User: The target is the UPF0102 protein KBB46_00415 from the Patescibacteria group.

Target sequence: MAKHNEVGKIGEGIAKEFLMGKGFIFVSANYRKPYGEIDLIFKDISNKYVFIEVKSVSWETPTTGNPSVSHETPHPEENIHPQKIQRLKRVIQTYLVSHEIVGDWQFDVIAVFLDQKNQNAKIRHLKNIILET

Starting nanobody, numbered sequentially along the chain: EVQLVESGGGLVQPGGSLRLSCAASGFTISSSGVSWVRQAPGKGLEWIGRITKRGFRLYNPSLESLVTISRDNSKNTLYLQMNSLRAEDTATYYCARFDPGGGPNDPGSFDYWGQGTTVTVSS

Predicted structure:
């Protein structure tokens, strides 16, 4: 439990630094409502709001070996469960209304693959995921 | 005074390798995130990667097979190892310090930049 929360917090921090390194402007983290949460909120260089789900994955394979089977599953974050999609749509809409945002926005997923033994992190940034069910 | 000084650039043939250095002064390099960034002639800035404050190496996915970032805390120096270089890797390479700010809602910024070192990949 504590170890799981620590991995998630490390992954979110790494995702934040990754996006800032690409020139995105940080807005907020951990926006929570009773019905859902948004991990990170950024603006891109065009001032467009980007809502981000961060998925942290532990890397259990040695540095010289082939990555685990989980690394062979491309784009698992693209198939978000329908219930999660509805919760995300609700919490994103709440944010937009509360902050009077009327422009374009998008939803992204960032998968962070953590290799704590070798202190490496790999990123898959899945841009503009359509929240449809 | 915070300073970052890049060195190690030059002319290299395609397929070659090069190691760039970023010497930091005025702060401890292990206490801040320092990034490598490059700018090809006539192009915008492209972030290469960094070592985070927690010590994780983080790379731009498009470049991660070509580069390795390392840090020598005793020399207060960051390194960028580049391998299998191609003509499109011709650029001015910068190191830049990232200040994440004071809290969860602070946007952070790149507050100090080096002068850059030029790498030319040409036969």
């Amino acid at each position: 439990m504590a170890k799981h929360n620590e991995v998630g917090k490390i992954g979110e921090g790494i995702a934040k630094e990754f996006l800032m390194g690409k020139g995105f402007i940080f807005v907020s983290a951990n926006y929570r409502k009773p019905y859902g949460e948004i991990d990170l909120i950024f603006k891109d260089i065009s001032n467009k709001y980007v809502f981000i789900e961060v998925k942290s994955v532990s890397w259990e394979t040695p540095t010289t070996g082939n990555p685990s089977v989980s690394h062979e599953t491309p784009h698992p974050e693209e198939n978000i469960h329908p219930q999660k999609i509805q919760r995300l749509k609700r919490v994103i809409q709440t944010y937009l209304v509360s902050h009077e945002i009327v422009g374009d926005w998008q939803f992204d997923v960032i998968a962070v693959f953590l290799d704590q033994k070798n202190q490496n992190a790999k990123i898959r940034h899945l841009k503009n995921i359509i929240l449809e069910t | 005074e915070v300073q970052l000084v890049e060195s190690g650039g030059g002319l290299v043939q395609p397929g070659g390798s090069l190691r760039l250095s970023c010497a930091a002064s005025g702060f401890t390099i292990s206490s801040s995130g320092v990034s490598w960034v490059r700018q090809a002639p006539g192009k915008g800035l492209e972030w290469i990667g960094r070592i985070t404050k927690r010590g994780f190496r983080l790379y731009n996915p498009s470049l991660e097979s070509l580069v390795t970032i390392s840090r020598d805390n005793s020399k207060n120096t960051l390194y960028l190892q580049m391998n299998s270089l191609r003509a499109e890797d011709t650029a001015t390479y910068y190191c830049a310090r990232f200040d994440p700010g004071g809290g969860p809602n602070d946007p952070g910024s790149f507050d100090y930049w080096g002068q850059g070192t030029t790498v030319t990949v040409s036969s």

Advisor: Every structure here, and every gain, loss or lack of effect, is computed rather than measured.

User: What does the first trial, K53L/P100L, do?

Advisor: Predicted binding is improved, and this design becomes the reference, the running best that later changes build on. In the binder's CDR2 loop, K53 has no steady contact, whereas L53 forms a backbone hydrogen bond to target E17. In CDR3, P100 only grazes target K16, while L100 rests against target M20, a plausible hydrophobic match. Elsewhere, the binder gains packing on target A121 and I25, but loses some on E17 and a hydrogen bond to S28. Neither change can take the credit alone.

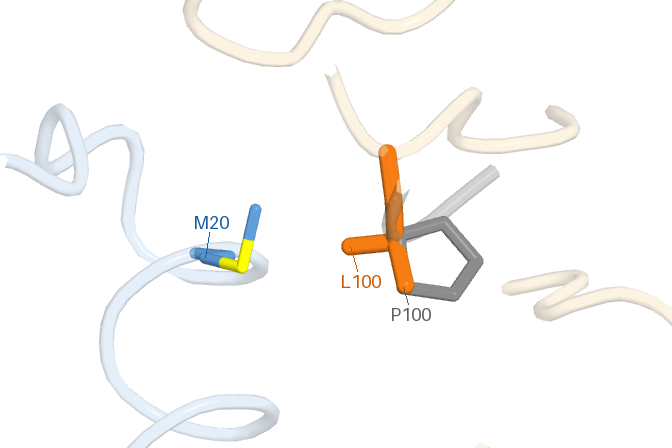
P100L beside target M20, with the old side chain in gray, the new one in orange and the target's residues in blue. These views use one predicted model apiece and draw its polar contacts as dashes; some don't hold up in repeat predictions, and the text doesn't count them.

User: What about R57K in CDR2?

Advisor: It is strongly disfavored by the calculation. Binder R57 pairs its backbone with those of target Q119 and A121, and also hydrogen-bonds to N120 and the N118 backbone. The lysine variant has no reliable placement on the target. Since the positive charge is kept, arginine's reach and branched hydrogen-bonding group may be what matters.

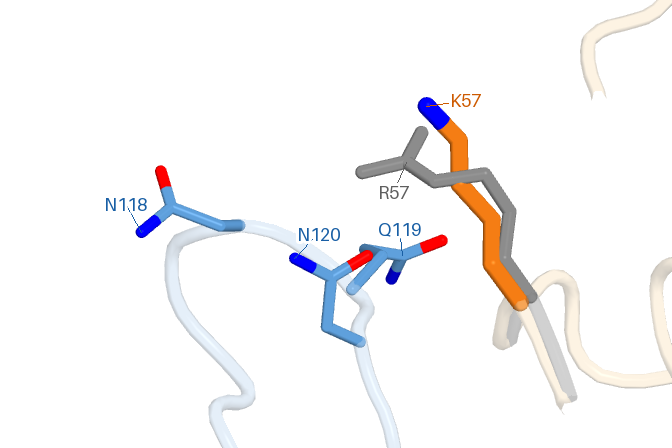
R57K with target N118, Q119 and N120.

User: And R54V/F56K, in the same loop?

Advisor: The pair is predicted to be very damaging. Binder R54 touches target I10, while F56 sits among target I10, I14, L114, Q116, Q119, N120 and A121, bridging helix and strand. No dependable complex emerges for the variant. Putting a charge into that partly hydrophobic site is a likely cost, though valine may contribute too.

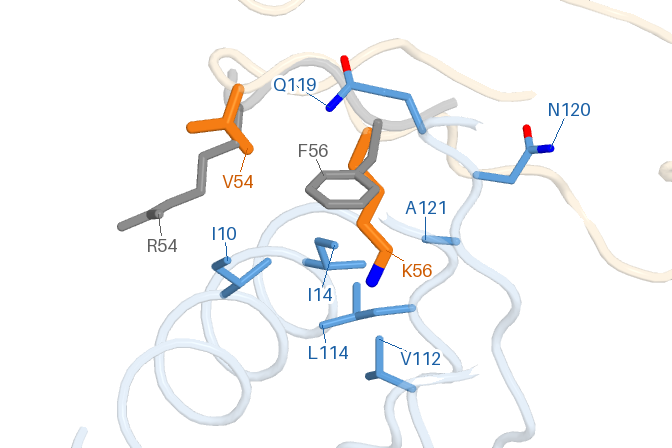
R54V/F56K overlaid on the reference pose, near target I10, I14, L114 and A121.

User: How does L53I/R57K fare?

Advisor: Predicted binding is sharply reduced. The variant cannot be placed with confidence, so the fate of the hydrogen bonds made by binder L53 and R57 is unknown. R57K alone has a similar effect, which leaves little to learn about isoleucine.

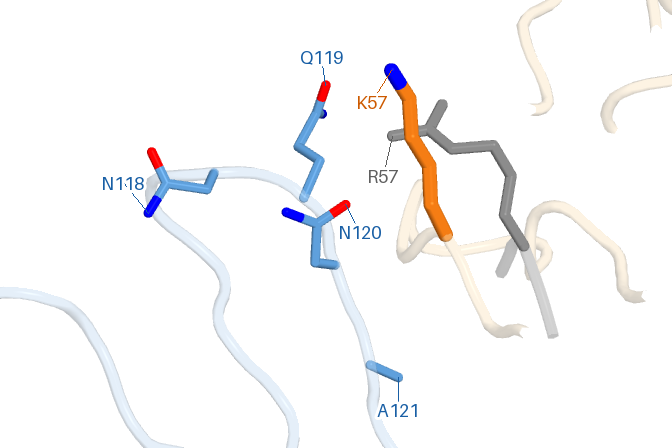
The R57K change of this pair, with target N118, Q119, N120 and A121.

User: What happens with N105A in CDR3?

Advisor: Predicted binding is essentially unchanged. Binder N105 hydrogen-bonds to target S28 in the starting design, but has no lasting contact in the reference, and neither does alanine. The side chain seems dispensable here. The reference keeps N105.

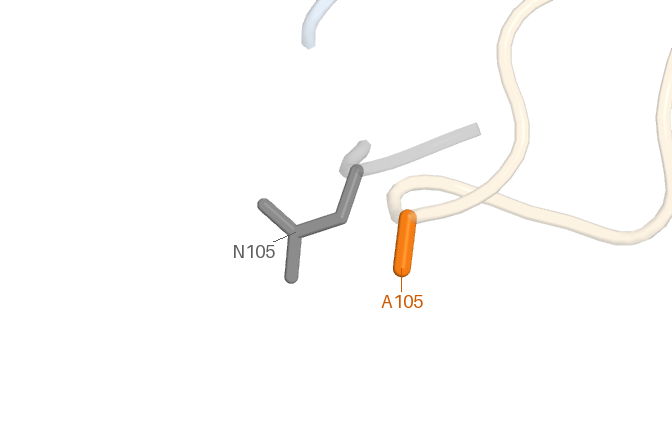
N105A, with no target residue near enough to draw.

User: What does F56Q/R57Y do?

Advisor: It is expected to hurt badly, and yields no trustworthy binding arrangement. Glutamine replaces the binder ring lying against target I10, I14 and L114 with a polar amide, while tyrosine replaces the arginine bonded along target N118 to A121. Either could be responsible.

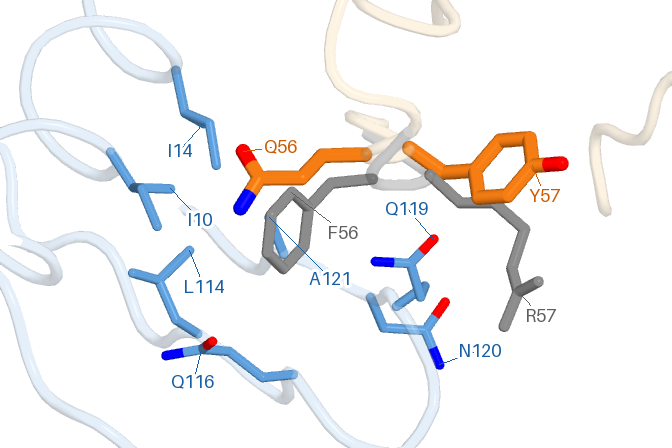
F56Q/R57Y superimposed on the reference pose, with target I10, I14, L114, Q119 and N120.

User: And R54Y by itself?

Advisor: This change is favored by the calculation and joins the reference. Binder R54 lies against target I10, and Y54 keeps that contact while also covering G13. Glycine leaves an open patch on the target helix, which a flat aromatic ring probably suits. Binder T52 also gains packing against target I14, and binder L100 against target E17, suggesting a closer fit along the helix.

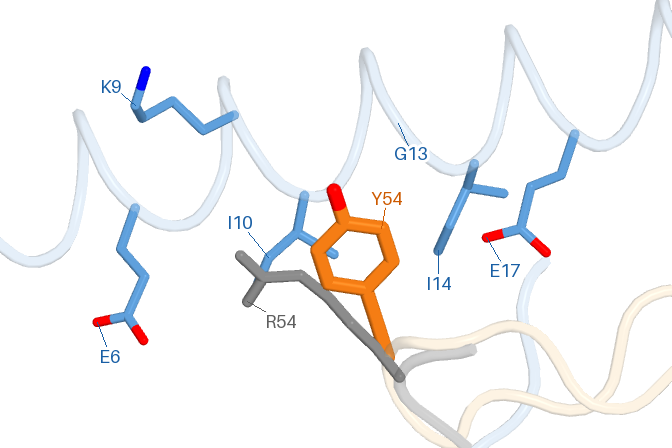
R54Y alongside target K9, I10, G13, I14 and E17.

User: What comes of F98L/P104R in CDR3?

Advisor: Predicted binding is reduced. Binder L98 keeps the contact F98 makes with target M20 and adds E17. Binder P104 skims target F26 and V27, whereas R104 skims only F26. In the binder's framework, P61 loses its packing on target F18. That loss may matter, but this trial cannot assign it to either change.

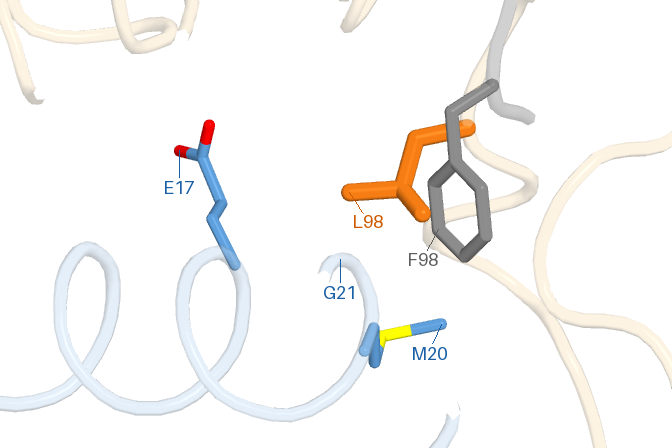
F98L next to target E17, M20 and G21.

User: How about G103W/P107I?

Advisor: The calculation disfavors it. Binder G103 and P107 each brush target F26. Afterward, W103 only just reaches target K16, and I107 has no stable partner. The added hydrophobic bulk finds little to cover, and replacing a flexible glycine and a rigid proline may disturb the shape of CDR3.

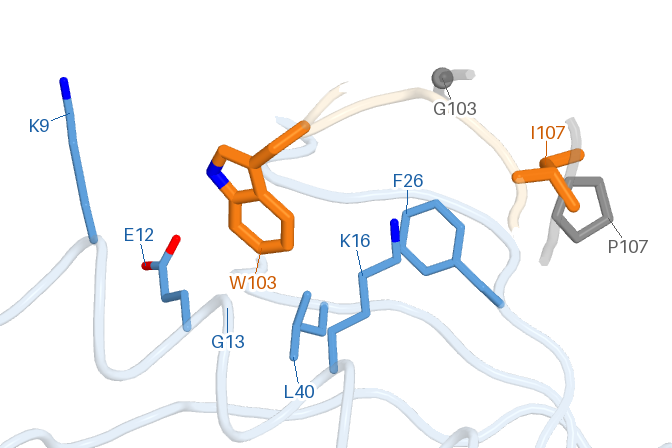
G103W/P107I with target K9, E12, G13, K16, F26 and L40.

User: What is the prediction for R50K/F56Q?

Advisor: It is predicted to be highly damaging, with no convincing pose. Binder R50, in CDR2, lies against target E17 and forms a salt bridge with it. Lysine keeps the charge but alters the geometry, while F56Q again removes a broadly contacting ring. The recurring trouble points toward position 56, without clearing R50K.

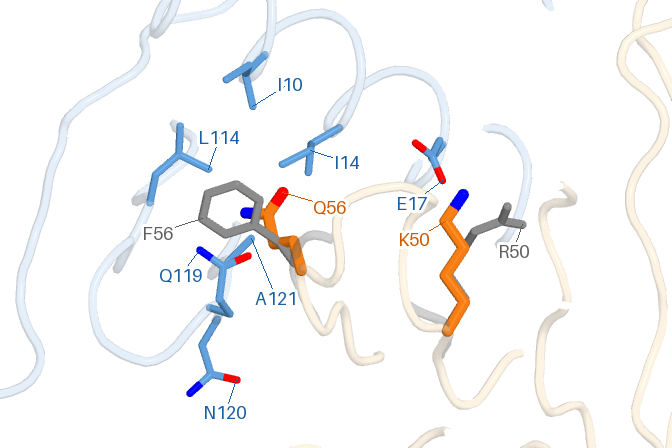
R50K/F56Q laid onto the reference pose, near target I10, I14, E17 and L114.

User: What about Y54F/G108T?

Advisor: Predicted binding is greatly reduced. Binder F54 covers target I10 and G13 just as Y54 does. In CDR3, G108 lightly touches target M20, while T108 holds no contact, and binder L58 separates from target I123. These modest differences do not readily explain so large a drop. The missing hydroxyl or the loss of glycine's backbone freedom could be involved.

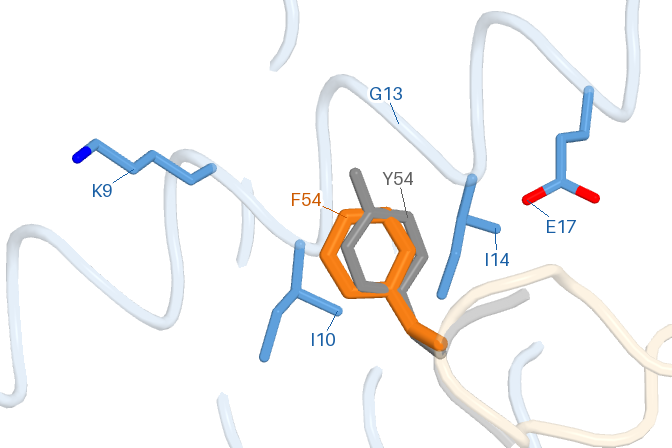
Y54F beside target K9, I10, G13, I14 and E17.

User: And Y54Q/F56N?

Advisor: This pair is heavily disfavored by the calculation, and the binder's position becomes uncertain. Both aromatic rings, which together cover target I10, G13, I14 and the neighboring strand surface, give way to smaller polar amides. These probably cannot supply the same broad nonpolar packing.

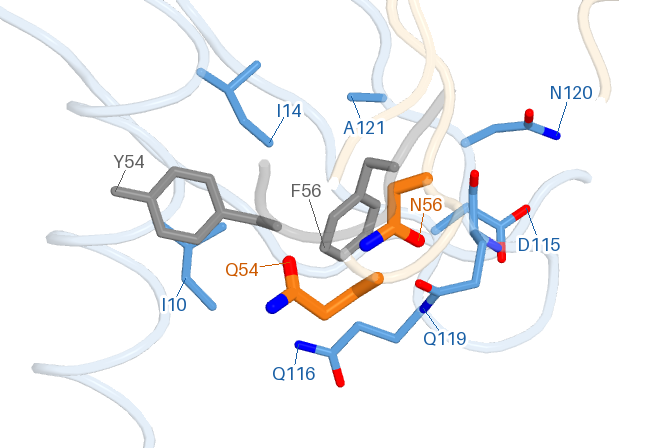
Y54Q/F56N placed on the reference pose, with target I10, I14, Q116, Q119 and A121.

User: How does R57H/G103L turn out?

Advisor: It is expected to hurt. Binder H57 preserves the backbone pairing with target Q119 and A121 and adds a bond to the Q119 backbone, but lacks arginine's bonds to N118 and N120. Binder L103 loses glycine's faint touch on target F26. Backbone pairing may thus be only part of what R57 offers, although G103L could share the cost.

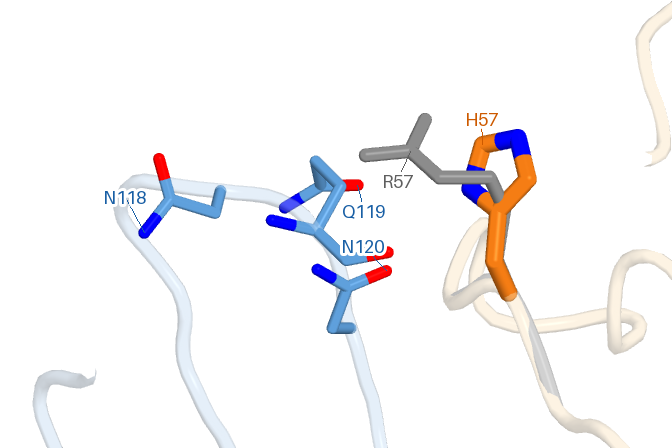
R57H near target N118, Q119 and N120.

User: What does L100F do alone?

Advisor: It is predicted to be severely damaging. Both leucine and phenylalanine at this binder position lie against target E17 and M20, so the contacts do not explain the result. One possibility is that the larger, stiffer ring fits the space poorly.

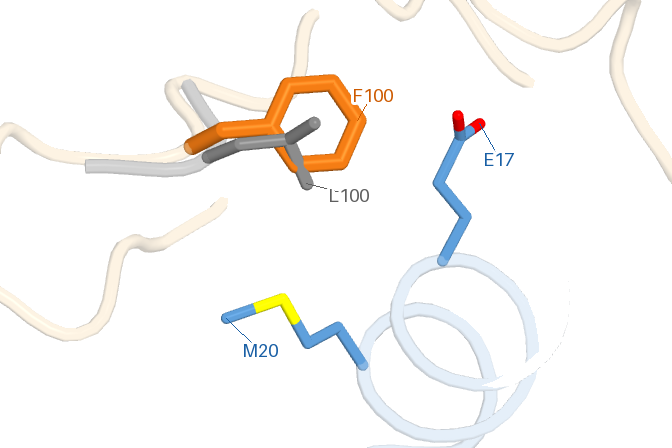
L100F with target E17 and M20.

User: What about Y54L/L100H?

Advisor: The calculation disfavors this by a wide margin. Binder L54 retains target I10 but no longer covers G13. Binder H100 gives up leucine's packing on target E17 and scarcely reaches M20, and binder T52 loses target I14. Both changes appear to loosen the fit along the helix, in unknown proportions.

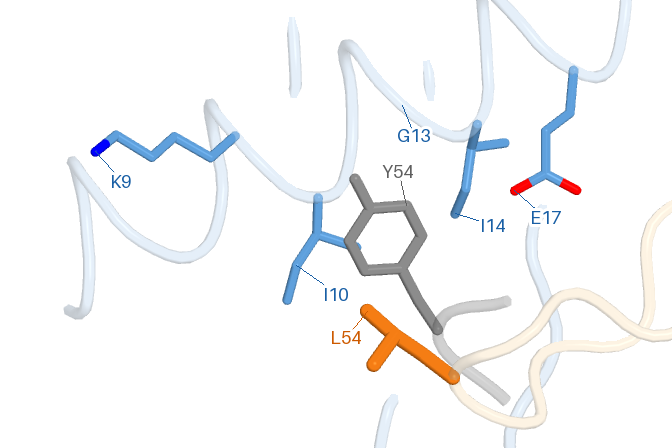
Y54L alongside target K9, I10, G13, I14 and E17.

User: What happens with F98L/P104E?

Advisor: It is predicted to be advantageous, and both changes enter the reference. Binder L98 rests on target M20, as F98 does. Where P104 only skims the surface, E104 lies against target V27 and makes a backbone-to-backbone hydrogen bond with it. Binder L100 and G101 also gain backbone hydrogen bonds to target K16.

Removing proline frees the backbone, but that cannot be the whole explanation, because F98L/P104R does so too and is disfavored. Those variants differ only at 104, so glutamate is preferred to arginine there, perhaps because it lets CDR3 settle against the target strand. The separate effect of F98L remains unknown.

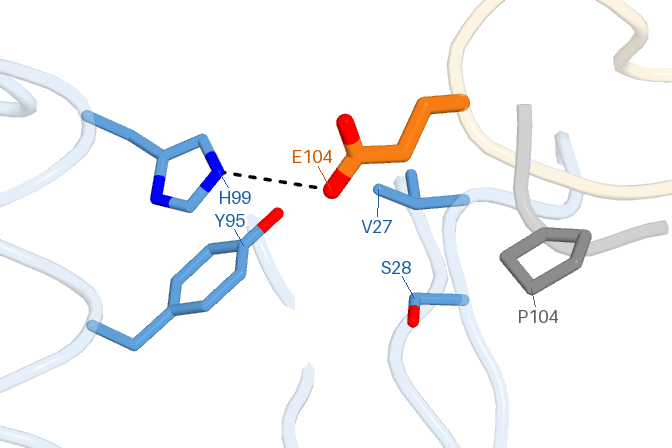
P104E, with the earlier binder overlaid on the new pose, near target V27, S28, Y95 and H99.

User: How does R57K/F110Y compare?

Advisor: Predicted binding is reduced. This time the lysine variant can be placed: binder K57 keeps the bonds to target N118, Q119 and A121, but lacks the one to N120. In CDR3, Y110 covers target G21 much as F110 does. Binder L53 gains packing on target E17, while binder P61 loses target F18. The missing N120 bond fits a preference for arginine, though F110Y is not tested separately.

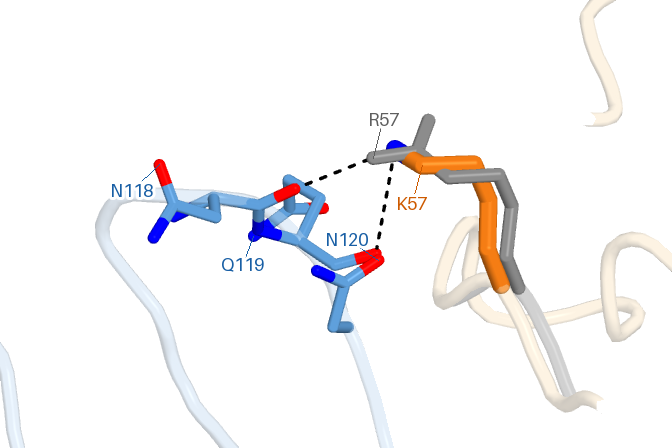
R57K beside target N118, Q119 and N120.

User: And L58F in CDR2?

Advisor: It is expected to hurt a great deal. Binder L58 nestles among target I14, F18, A121 and I123. Phenylalanine keeps all but A121, and binder G101 loses its backbone bond to target K16. The bulkier ring may sit poorly in this hydrophobic hollow and shift the binder enough to affect CDR3.

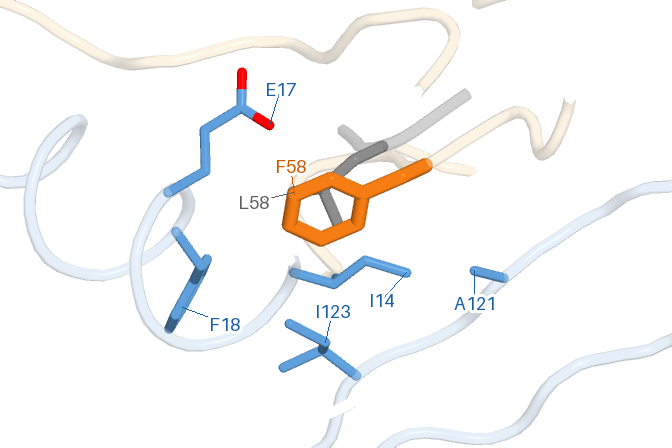
L58F among target I14, E17, F18, A121 and I123.

User: Which design is best overall?

Advisor: The reference carrying K53L/R54Y/F98L/P100L/P104E. Its predicted binding is greatly improved over the start, and its interface is modelled with confidence.

Final sequence: EVQLVESGGGLVQPGGSLRLSCAASGFTISSSGVSWVRQAPGKGLEWIGRITLYGFRLYNPSLESLVTISRDNSKNTLYLQMNSLRAEDTATYYCARLDLGGGENDPGSFDYWGQGTTVTVSS

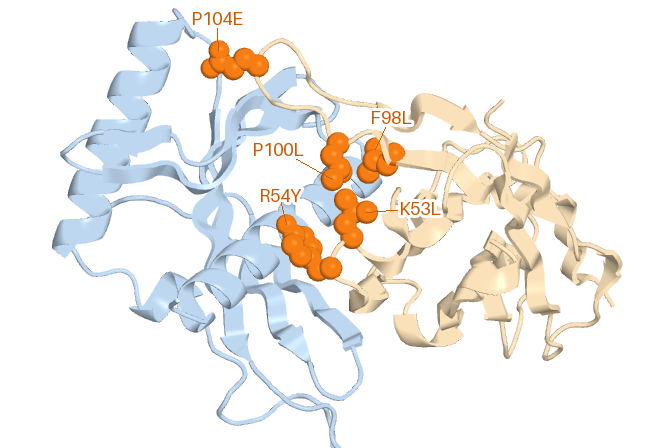
The whole final complex, with the target in pale blue, the binder in pale orange and side chains that differ from the start as orange spheres.

User: What does this target want from a binder?

Advisor: The predictions favor close coverage of the target helix from I10 to K22, with backbone hydrogen bonds to nearby strands. In the binder's CDR2, that means tyrosine at 54 over target I10 and G13, phenylalanine at 56 between helix and strand, and leucine at 58 among target I14, F18, A121 and I123. Arginine is preferred at 57 for bonding along target N118 to A121, while binder R50 and L53 engage target E17.

In CDR3, the favored design has leucines at 98 and 100 against target M20, glutamate at 104 along target V27, and F110 over target G21. The framework adds W47 and P61 against target F18, and a salt bridge from E64 to target K122, though these positions are untested.

The predictions argue against enlarging binder L58 or L100 to phenylalanine and against treating lysine as a substitute for R57. On the less direct evidence of paired changes, they also discourage polar replacements for F56, giving up Y54, and adding bulk at the CDR3 glycines 103 and 108.